# Substitutions in a minibinder against prostaglandin E synthase 3

The target was prostaglandin E synthase 3.

Target sequence: LFRQHARTLWYDRPKYVFMEFCVEDSTDVHVLIEDHRIVFSCKNADGVELYNEIEFYAKVNSKDSQDKRSCRSITCFVRKWKEKVAWPRLTKEDIKPVWLSVDFDNWRDWEGDEEMELAHVEHYAELLKKVSTKKPPPAMDDLDDDSDS

Starting binder: NYLSEEEYEMAIMMMEGFAEFLEERDPKKAERFRRRIEMFRYNRGEIQFYKIIVKMMERILRELQ

In silico complex, binder last:
Amino acid sequence: LFRQHARTLWYDRPKYVFMEFCVEDSTDVHVLIEDHRIVFSCKNADGVELYNEIEFYAKVNSKDSQDKRSCRSITCFVRKWKEKVAWPRLTKEDIKPVWLSVDFDNWRDWEGDEEMELAHVEHYAELLKKVSTKKPPPAMDDLDDDSDS
Amino acid sequence: NYLSEEEYEMAIMMMEGFAEFLEERDPKKAERFRRRIEMFRYNRGEIQFYKIIVKMMERILRELQ
């Protein structure tokens, strides 16, 4: 495959794997989520075709998964088939694509922490609101985080 | 922002030694810790993961006391 790849970020939570394809002002966006893989394609602002295919570490529920688009990126909410198992990697194979990285701003060590394992529903709802408003982050560590004091 | 190859290998040795230490004391924590080592290997020594693992080891040691 000789197409260019979109820079991709990921992290997981008890119920979901979250992915972000970092393409600004994309067009012709196609996202296919299947139980064992995801295929993404689009054109960037310069008209260059981008294509990513990822075989997942474990089975997902493709019918309960979705994607949302903004001017900055395409975000995928991929529902895990088996909940509460932390994925050590996004991909089935243990060779990391160079265009794939962990989203360290959102990564958390939630496994074994009962409070964090129970809070996954609120996180999903808040993330959907953030993607819908499409505001760029002002700093590296400033997530909207006013809910738990 | 990656560890050098030498630093990476030293980090892996330290983490595997910690996993062996932990296995004798709390096998459930050891299993969880080994999954984090797997993630660290996959990312080939990304410094942020190294920092995360070090913080995890410190937390585990506090919990064992």

All structures and outcomes described here were computed, and none was measured experimentally.

## Methionine 39 to tyrosine

The first variant changed methionine 39 to tyrosine in the binder's second helix. The starting design had no reliable placement on the target, so Met39 had no assignable partners. The variant underperformed in silico. It too lacked a credible binding mode, leaving the loss unexplained and the starting design as the baseline.

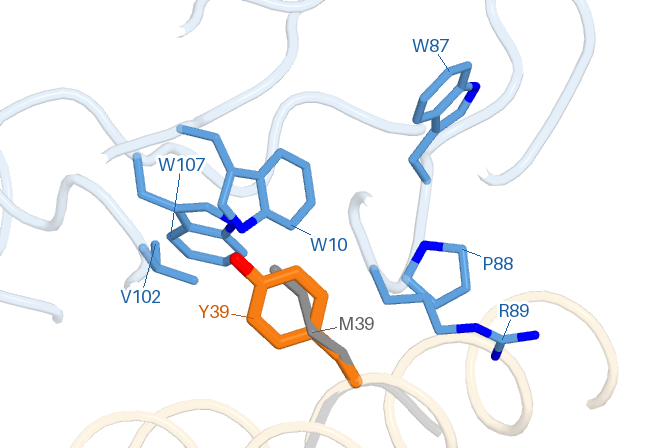
Methionine 39 to tyrosine near target Trp87, Pro88 and Trp107, with the old side chain gray, the new one orange and target residues blue. Here and below, any dashes link polar atoms that lie close in one sampled model; some don't hold up in repeat predictions, and the text doesn't count them.

## Arginine 32 to tyrosine and methionine 39 to alanine

Both substitutions lay in helix 2, where neither old residue had defined contacts. Predicted affinity was higher, and the pair became the baseline.

The binder now had a well-defined position. Its Tyr32 rested against target Ala86, Trp110 and Glu111, hydrogen-bonding to Asp109 and the Trp110 backbone, while its Ala39 met target Pro88. Tyrosine offers both a flat packing surface and a polar tip, and alanine may have let the helix approach closely, but neither substitution could be credited alone.

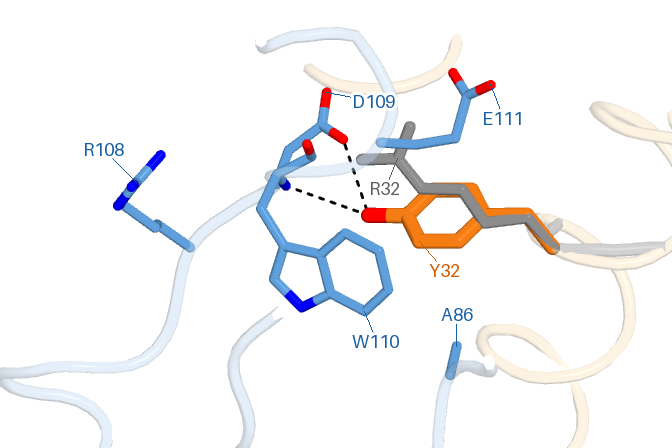
Arginine 32 to tyrosine, with target Ala86, Asp109, Trp110 and Glu111.

## Lysine 51 to tryptophan

Binder Lys51, in helix 3, had no persistent target contact before becoming tryptophan. A large predicted loss followed, and the substitution was dropped. The complex became uncertain, which the contacts did not explain.

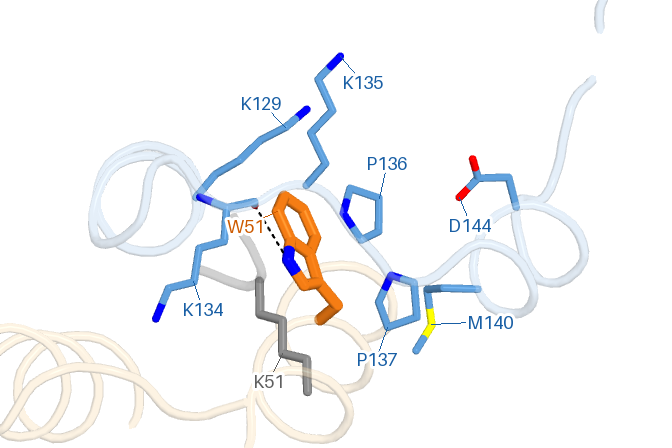
Lysine 51 to tryptophan, with target Lys134, Pro136 and Met140.

## Arginine 59 to lysine

This substitution kept the positive charge of binder Arg59, which formed salt bridges from helix 3 to target Asp109 and Glu111. The variant fell far below the baseline in silico and could not be placed reliably. Arginine's longer reach and broad guanidinium group probably span these carboxylates better than lysine's single amino group.

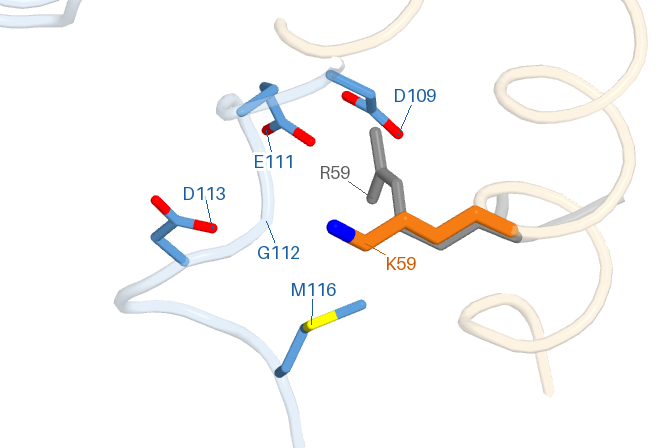
Arginine 59 to lysine, with target Asp109 and Glu111.

## Arginine 36 to lysine and leucine 64 to tryptophan

In helix 2, binder Arg36 formed a salt bridge with target Asp12, hydrogen-bonded to the Trp87 backbone and lay against Trp107. Binder Leu64, in helix 3, had no lasting partner. With both replaced, predicted affinity was much lower, and the baseline stood. No dependable arrangement emerged. Lysine may have failed to reproduce arginine's combination of contacts, although the new tryptophan could also have been responsible.

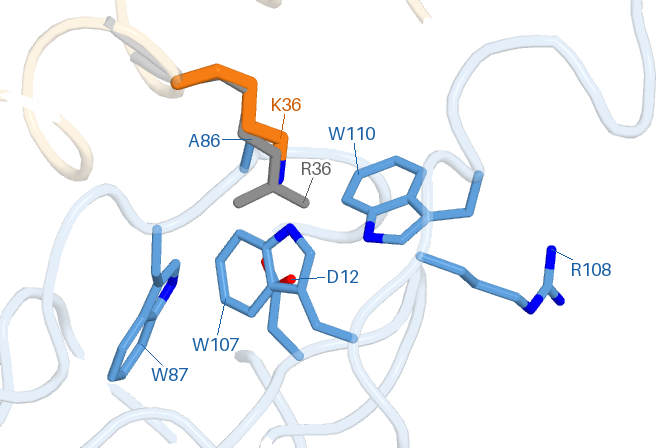
Arginine 36 to lysine, with target Asp12, Trp87 and Trp107.

## Tyrosine 42 to leucine

Leucine replaced binder Tyr42, a helix 2 residue nestled against target Arg89, Asp94, Ile95 and Lys96 and hydrogen-bonded to Thr91. The result was a large predicted loss, so tyrosine stayed. The variant's position was unresolved. Leucine is hydrophobic but has neither the ring nor the hydroxyl that apparently suited this partly polar loop.

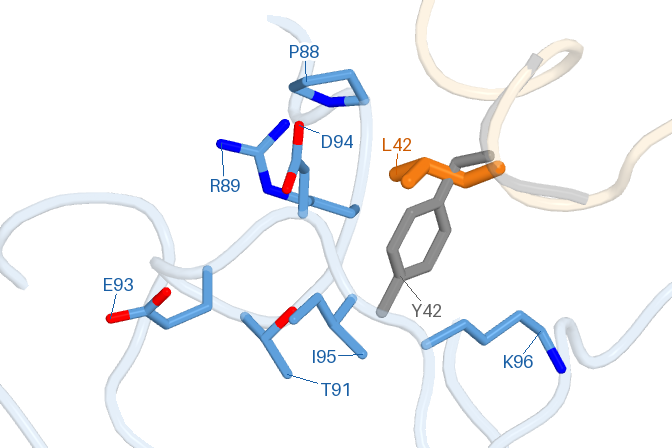
Tyrosine 42 to leucine, with target Arg89, Thr91, Asp94, Ile95 and Lys96.

## Glutamate 63 to threonine

Binder Glu63, late in helix 3, sat near the like charge of target Glu111. Its replacement by threonine underperformed in silico and was discarded. No clear binding mode remained. Removing a repulsion would ordinarily help, so the contacts gave no explanation, though threonine's weaker preference for helices may have mattered.

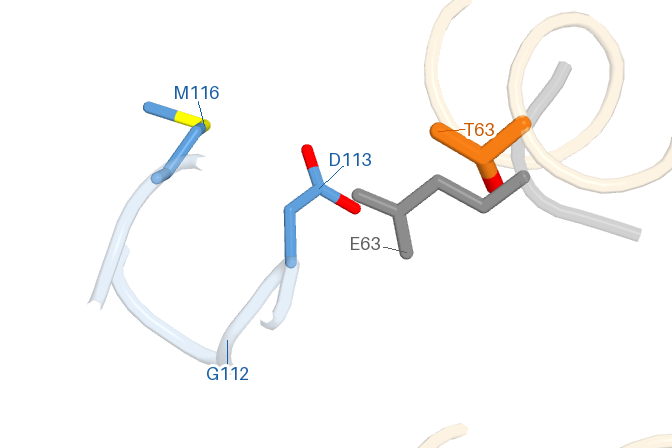
Glutamate 63 to threonine, with target Gly112, Asp113 and Met116.

## Arginine 36 to valine

Here valine alone replaced binder Arg36, the partner of target Asp12, Trp87 and Trp107. Predicted affinity was lower, and arginine was retained.

Val36 only grazed target Trp107, and the binder shifted. Binder Lys29 gained a salt bridge to target Asp109 and a hydrogen bond to the Glu111 backbone. Binder Tyr32 now leaned on target Asp109 but lost its hydrogen bonds, and binder Arg59 lost its bridge to target Glu111. The long, charged arginine seemed to help hold its neighbors in register.

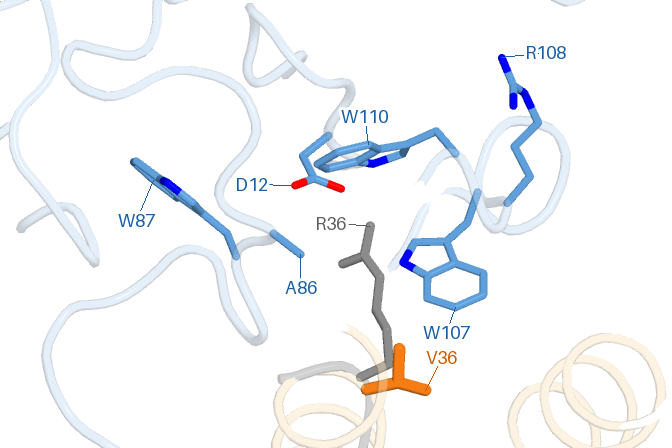
Arginine 36 to valine, with target Asp12, Trp87 and Trp107.

## Isoleucine 52 to alanine and methionine 56 to isoleucine

These substitutions altered the binder's third helix, where Ile52 touched target Phe104 and Trp107, and Met56 touched target Asp109. The variant strongly underperformed in silico and was set aside. Its placement was uncertain. Alanine may have been too short to cover the aromatic rings, or branched isoleucine a poor substitute for flexible methionine, but the effects could not be separated.

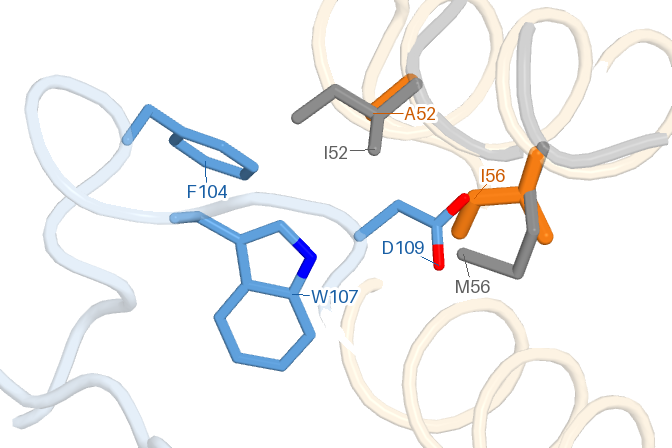
Isoleucine 52 to alanine and methionine 56 to isoleucine, with target Phe104, Trp107 and Asp109.

## Glutamine 48 to arginine

Arginine replaced binder Gln48, which rested on target Phe104 from helix 3. This gave a predicted gain and was carried into the baseline.

Binder Arg48 kept the same partner, while binder Arg36 lost its hydrogen bond to the target's Trp87 backbone. The contacts alone did not account for the gain, but arginine's long chain and positive charge can both interact favorably with an aromatic face.

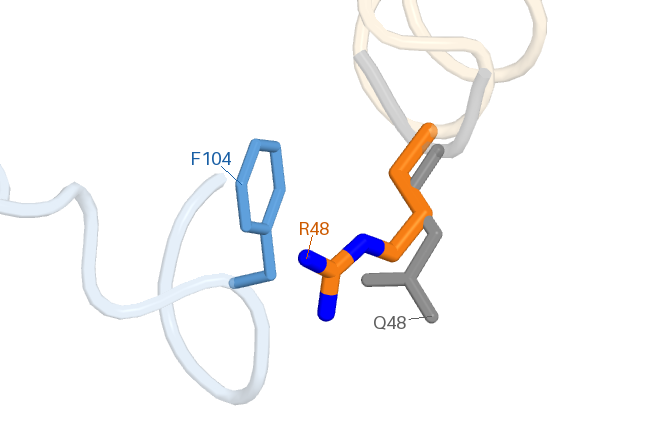
Glutamine 48 to arginine, with target Phe104.

## Arginine 59 to alanine and glutamate 63 to glutamine

This pair neutralized binder Arg59, which bridged target Asp109 and Glu111, and binder Glu63, which lay near that same Glu111. Predicted affinity dropped sharply, leaving the baseline unchanged. The model no longer settled on a complex. Losing the salt bridges was a plausible cause, consistent with the lysine variant, though Gln63 may have contributed.

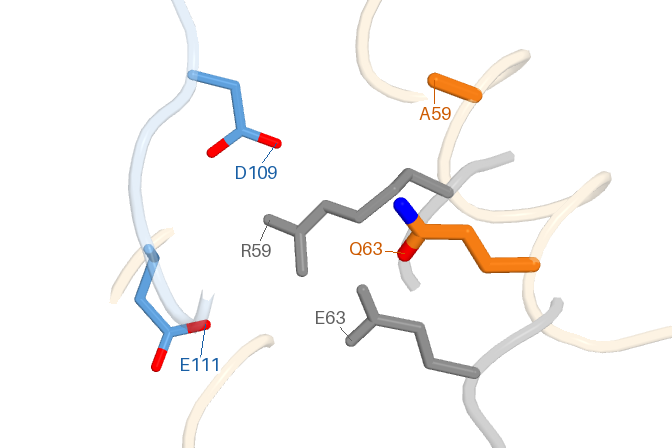
Arginine 59 to alanine and glutamate 63 to glutamine, with target Asp109 and Glu111.

## Phenylalanine 49 to methionine

Binder Phe49, in helix 3, contacted target Val102, Phe104 and Trp107 before being changed to methionine. The variant outperformed the baseline by a wide margin in silico and replaced it.

Met49 kept the target's Phe104 and Trp107 but gave up Val102, and binder Ile52 gained contact with target Arg108. A flexible, sulfur-containing chain may have fitted against the aromatic rings better than a rigid ring did, letting the helix settle.

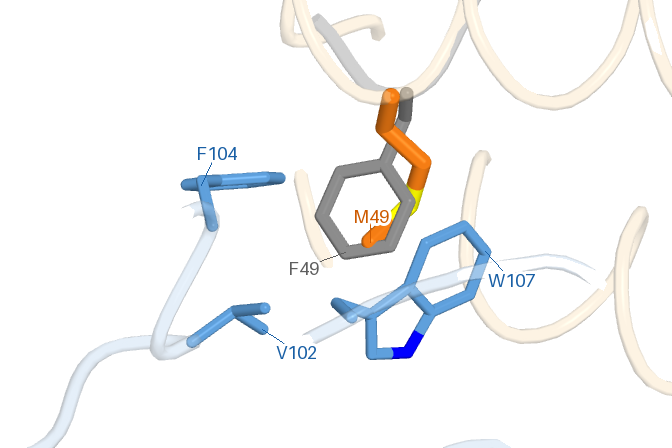
Phenylalanine 49 to methionine, with target Val102, Phe104 and Trp107.

## Alanine 39 to valine

Valine enlarged binder Ala39, which sat against target Pro88. A predicted loss resulted, and alanine was kept.

Val39 reached target Trp107 as well as Pro88, but the binder moved. Its Arg35 lost contact with target Val85, its Tyr42 with Ile95, and its Arg36 lost a hydrogen bond to the Arg108 backbone. The extra bulk probably wedged helix 2 away from its other partners.

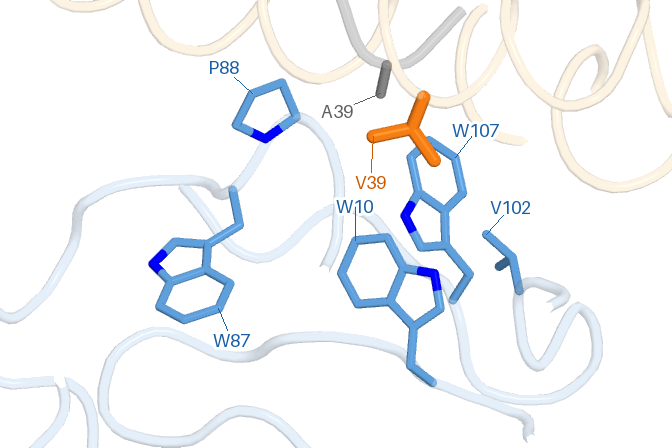
Alanine 39 to valine, with target Pro88 and Trp107.

## Glutamate 46 to arginine and glutamate 63 to isoleucine

Binder Glu46, in the loop between helices 2 and 3, touched target Phe104, while binder Glu63 neighbored target Glu111. With both substituted, predicted affinity was far lower, and the pair was rejected. There was no trustworthy complex to explain why. Neither substitution was isolated, although every variant lacking Glu63 had now underperformed in silico.

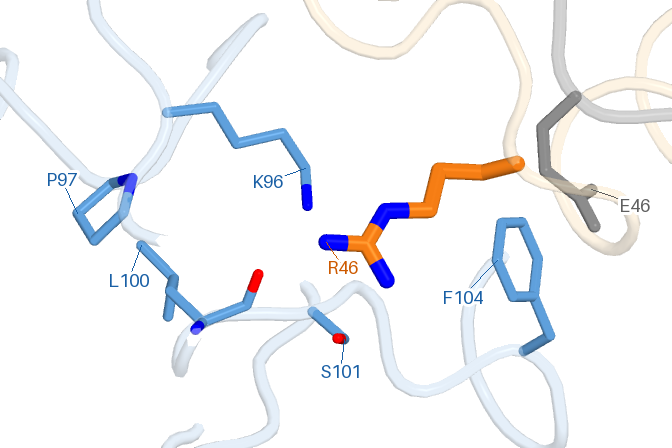
Glutamate 46 to arginine, with target Lys96, Pro97 and Phe104.

## Tyrosine 42 to glutamine

Glutamine replaced binder Tyr42, which engaged target Arg89, Thr91 and Asp94 through Lys96. The variant fell well short of the baseline in silico and was not kept. Its binding mode was undefined. With the leucine result, this suggested that neither polarity nor hydrophobicity alone could stand in for a hydroxyl-bearing ring.

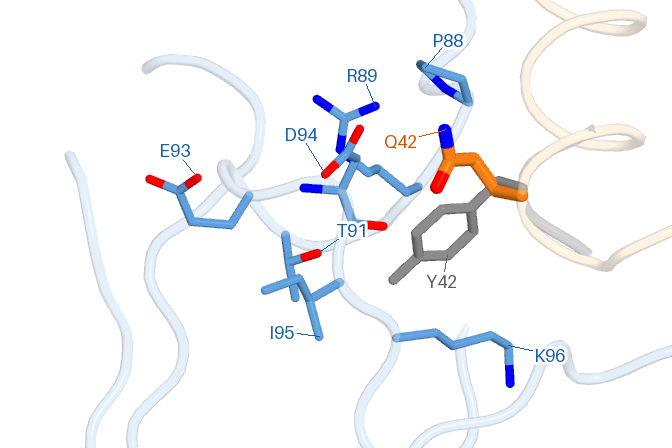
Tyrosine 42 to glutamine, with target Arg89, Thr91, Asp94, Ile95 and Lys96.

## Isoleucine 52 to lysine

Binder Ile52, by now resting against target Trp107 and Arg108, became lysine. Predicted affinity was essentially unchanged, so the baseline kept isoleucine.

Lys52 no longer touched target Arg108, but it lay along Trp107 and hydrogen-bonded to the backbones of Phe104 and Trp107. Its hydrocarbon stem apparently preserved some packing, while the new bonds may have offset what was lost.

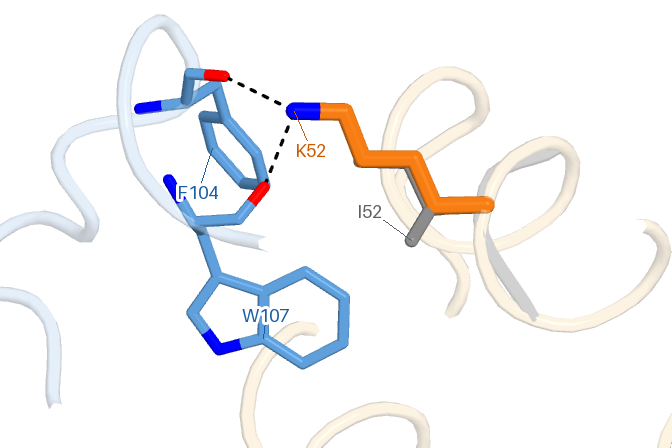
Isoleucine 52 to lysine, with target Phe104 and Trp107.

## Glutamate 38 to tryptophan

Tryptophan replaced binder Glu38, a helix 2 residue that touched target Pro88 and formed a salt bridge with Arg89. The predicted loss was large, and glutamate remained. The variant could not be positioned with confidence. Loss of the charge pair, crowding by the bulky ring, or both could have been responsible.

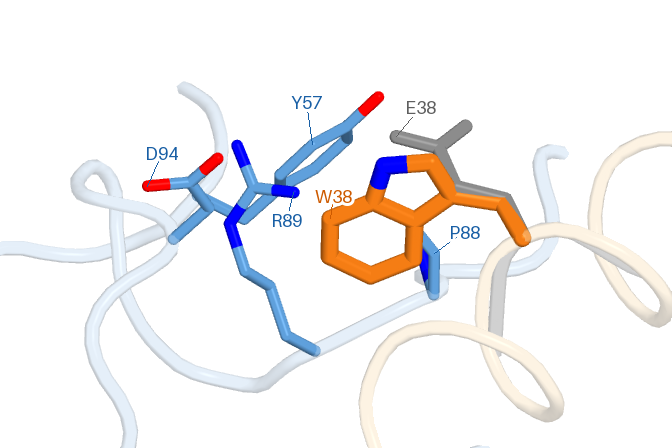
Glutamate 38 to tryptophan, with target Pro88 and Arg89.

## The final design and what the target favored

The best design combined arginine 32 to tyrosine, methionine 39 to alanine, glutamine 48 to arginine and phenylalanine 49 to methionine. It far outperformed the starting design in silico and had a confidently modelled interface.

Final binder: NYLSEEEYEMAIMMMEGFAEFLEERDPKKAEYFRRRIEAFRYNRGEIRMYKIIVKMMERILRELQ

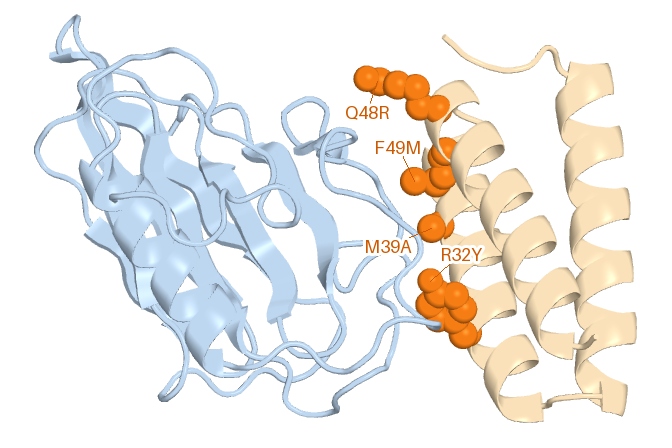
The whole final complex, with the target pale blue, the binder pale orange and side chains that differ from the start as orange spheres.

On binder helix 2, the predictions favored tyrosine at 32 against the target's Asp109 to Glu111 stretch, arginine at 36 for Asp12, glutamate at 38 for Arg89, a small alanine at 39 against Pro88, and tyrosine at 42 for the loop around Thr91. Binder Lys29 and Arg35 also engaged the target, at Glu111 and around Ala86 respectively, but were never varied.

On binder helix 3, they favored arginine at 48 and flexible methionine at 49 against the target's aromatic patch of Phe104 and Trp107. Binder position 52 accepted isoleucine or lysine, while 59 called for arginine to pair with target Asp109 and Glu111.

The predictions argued against adding bulk at binder position 39, replacing Tyr42, shortening the arginines at 36 and 59, or placing tryptophan at 38 or 51. They also favored leaving binder Glu63 alone, despite its apparent repulsion from the target.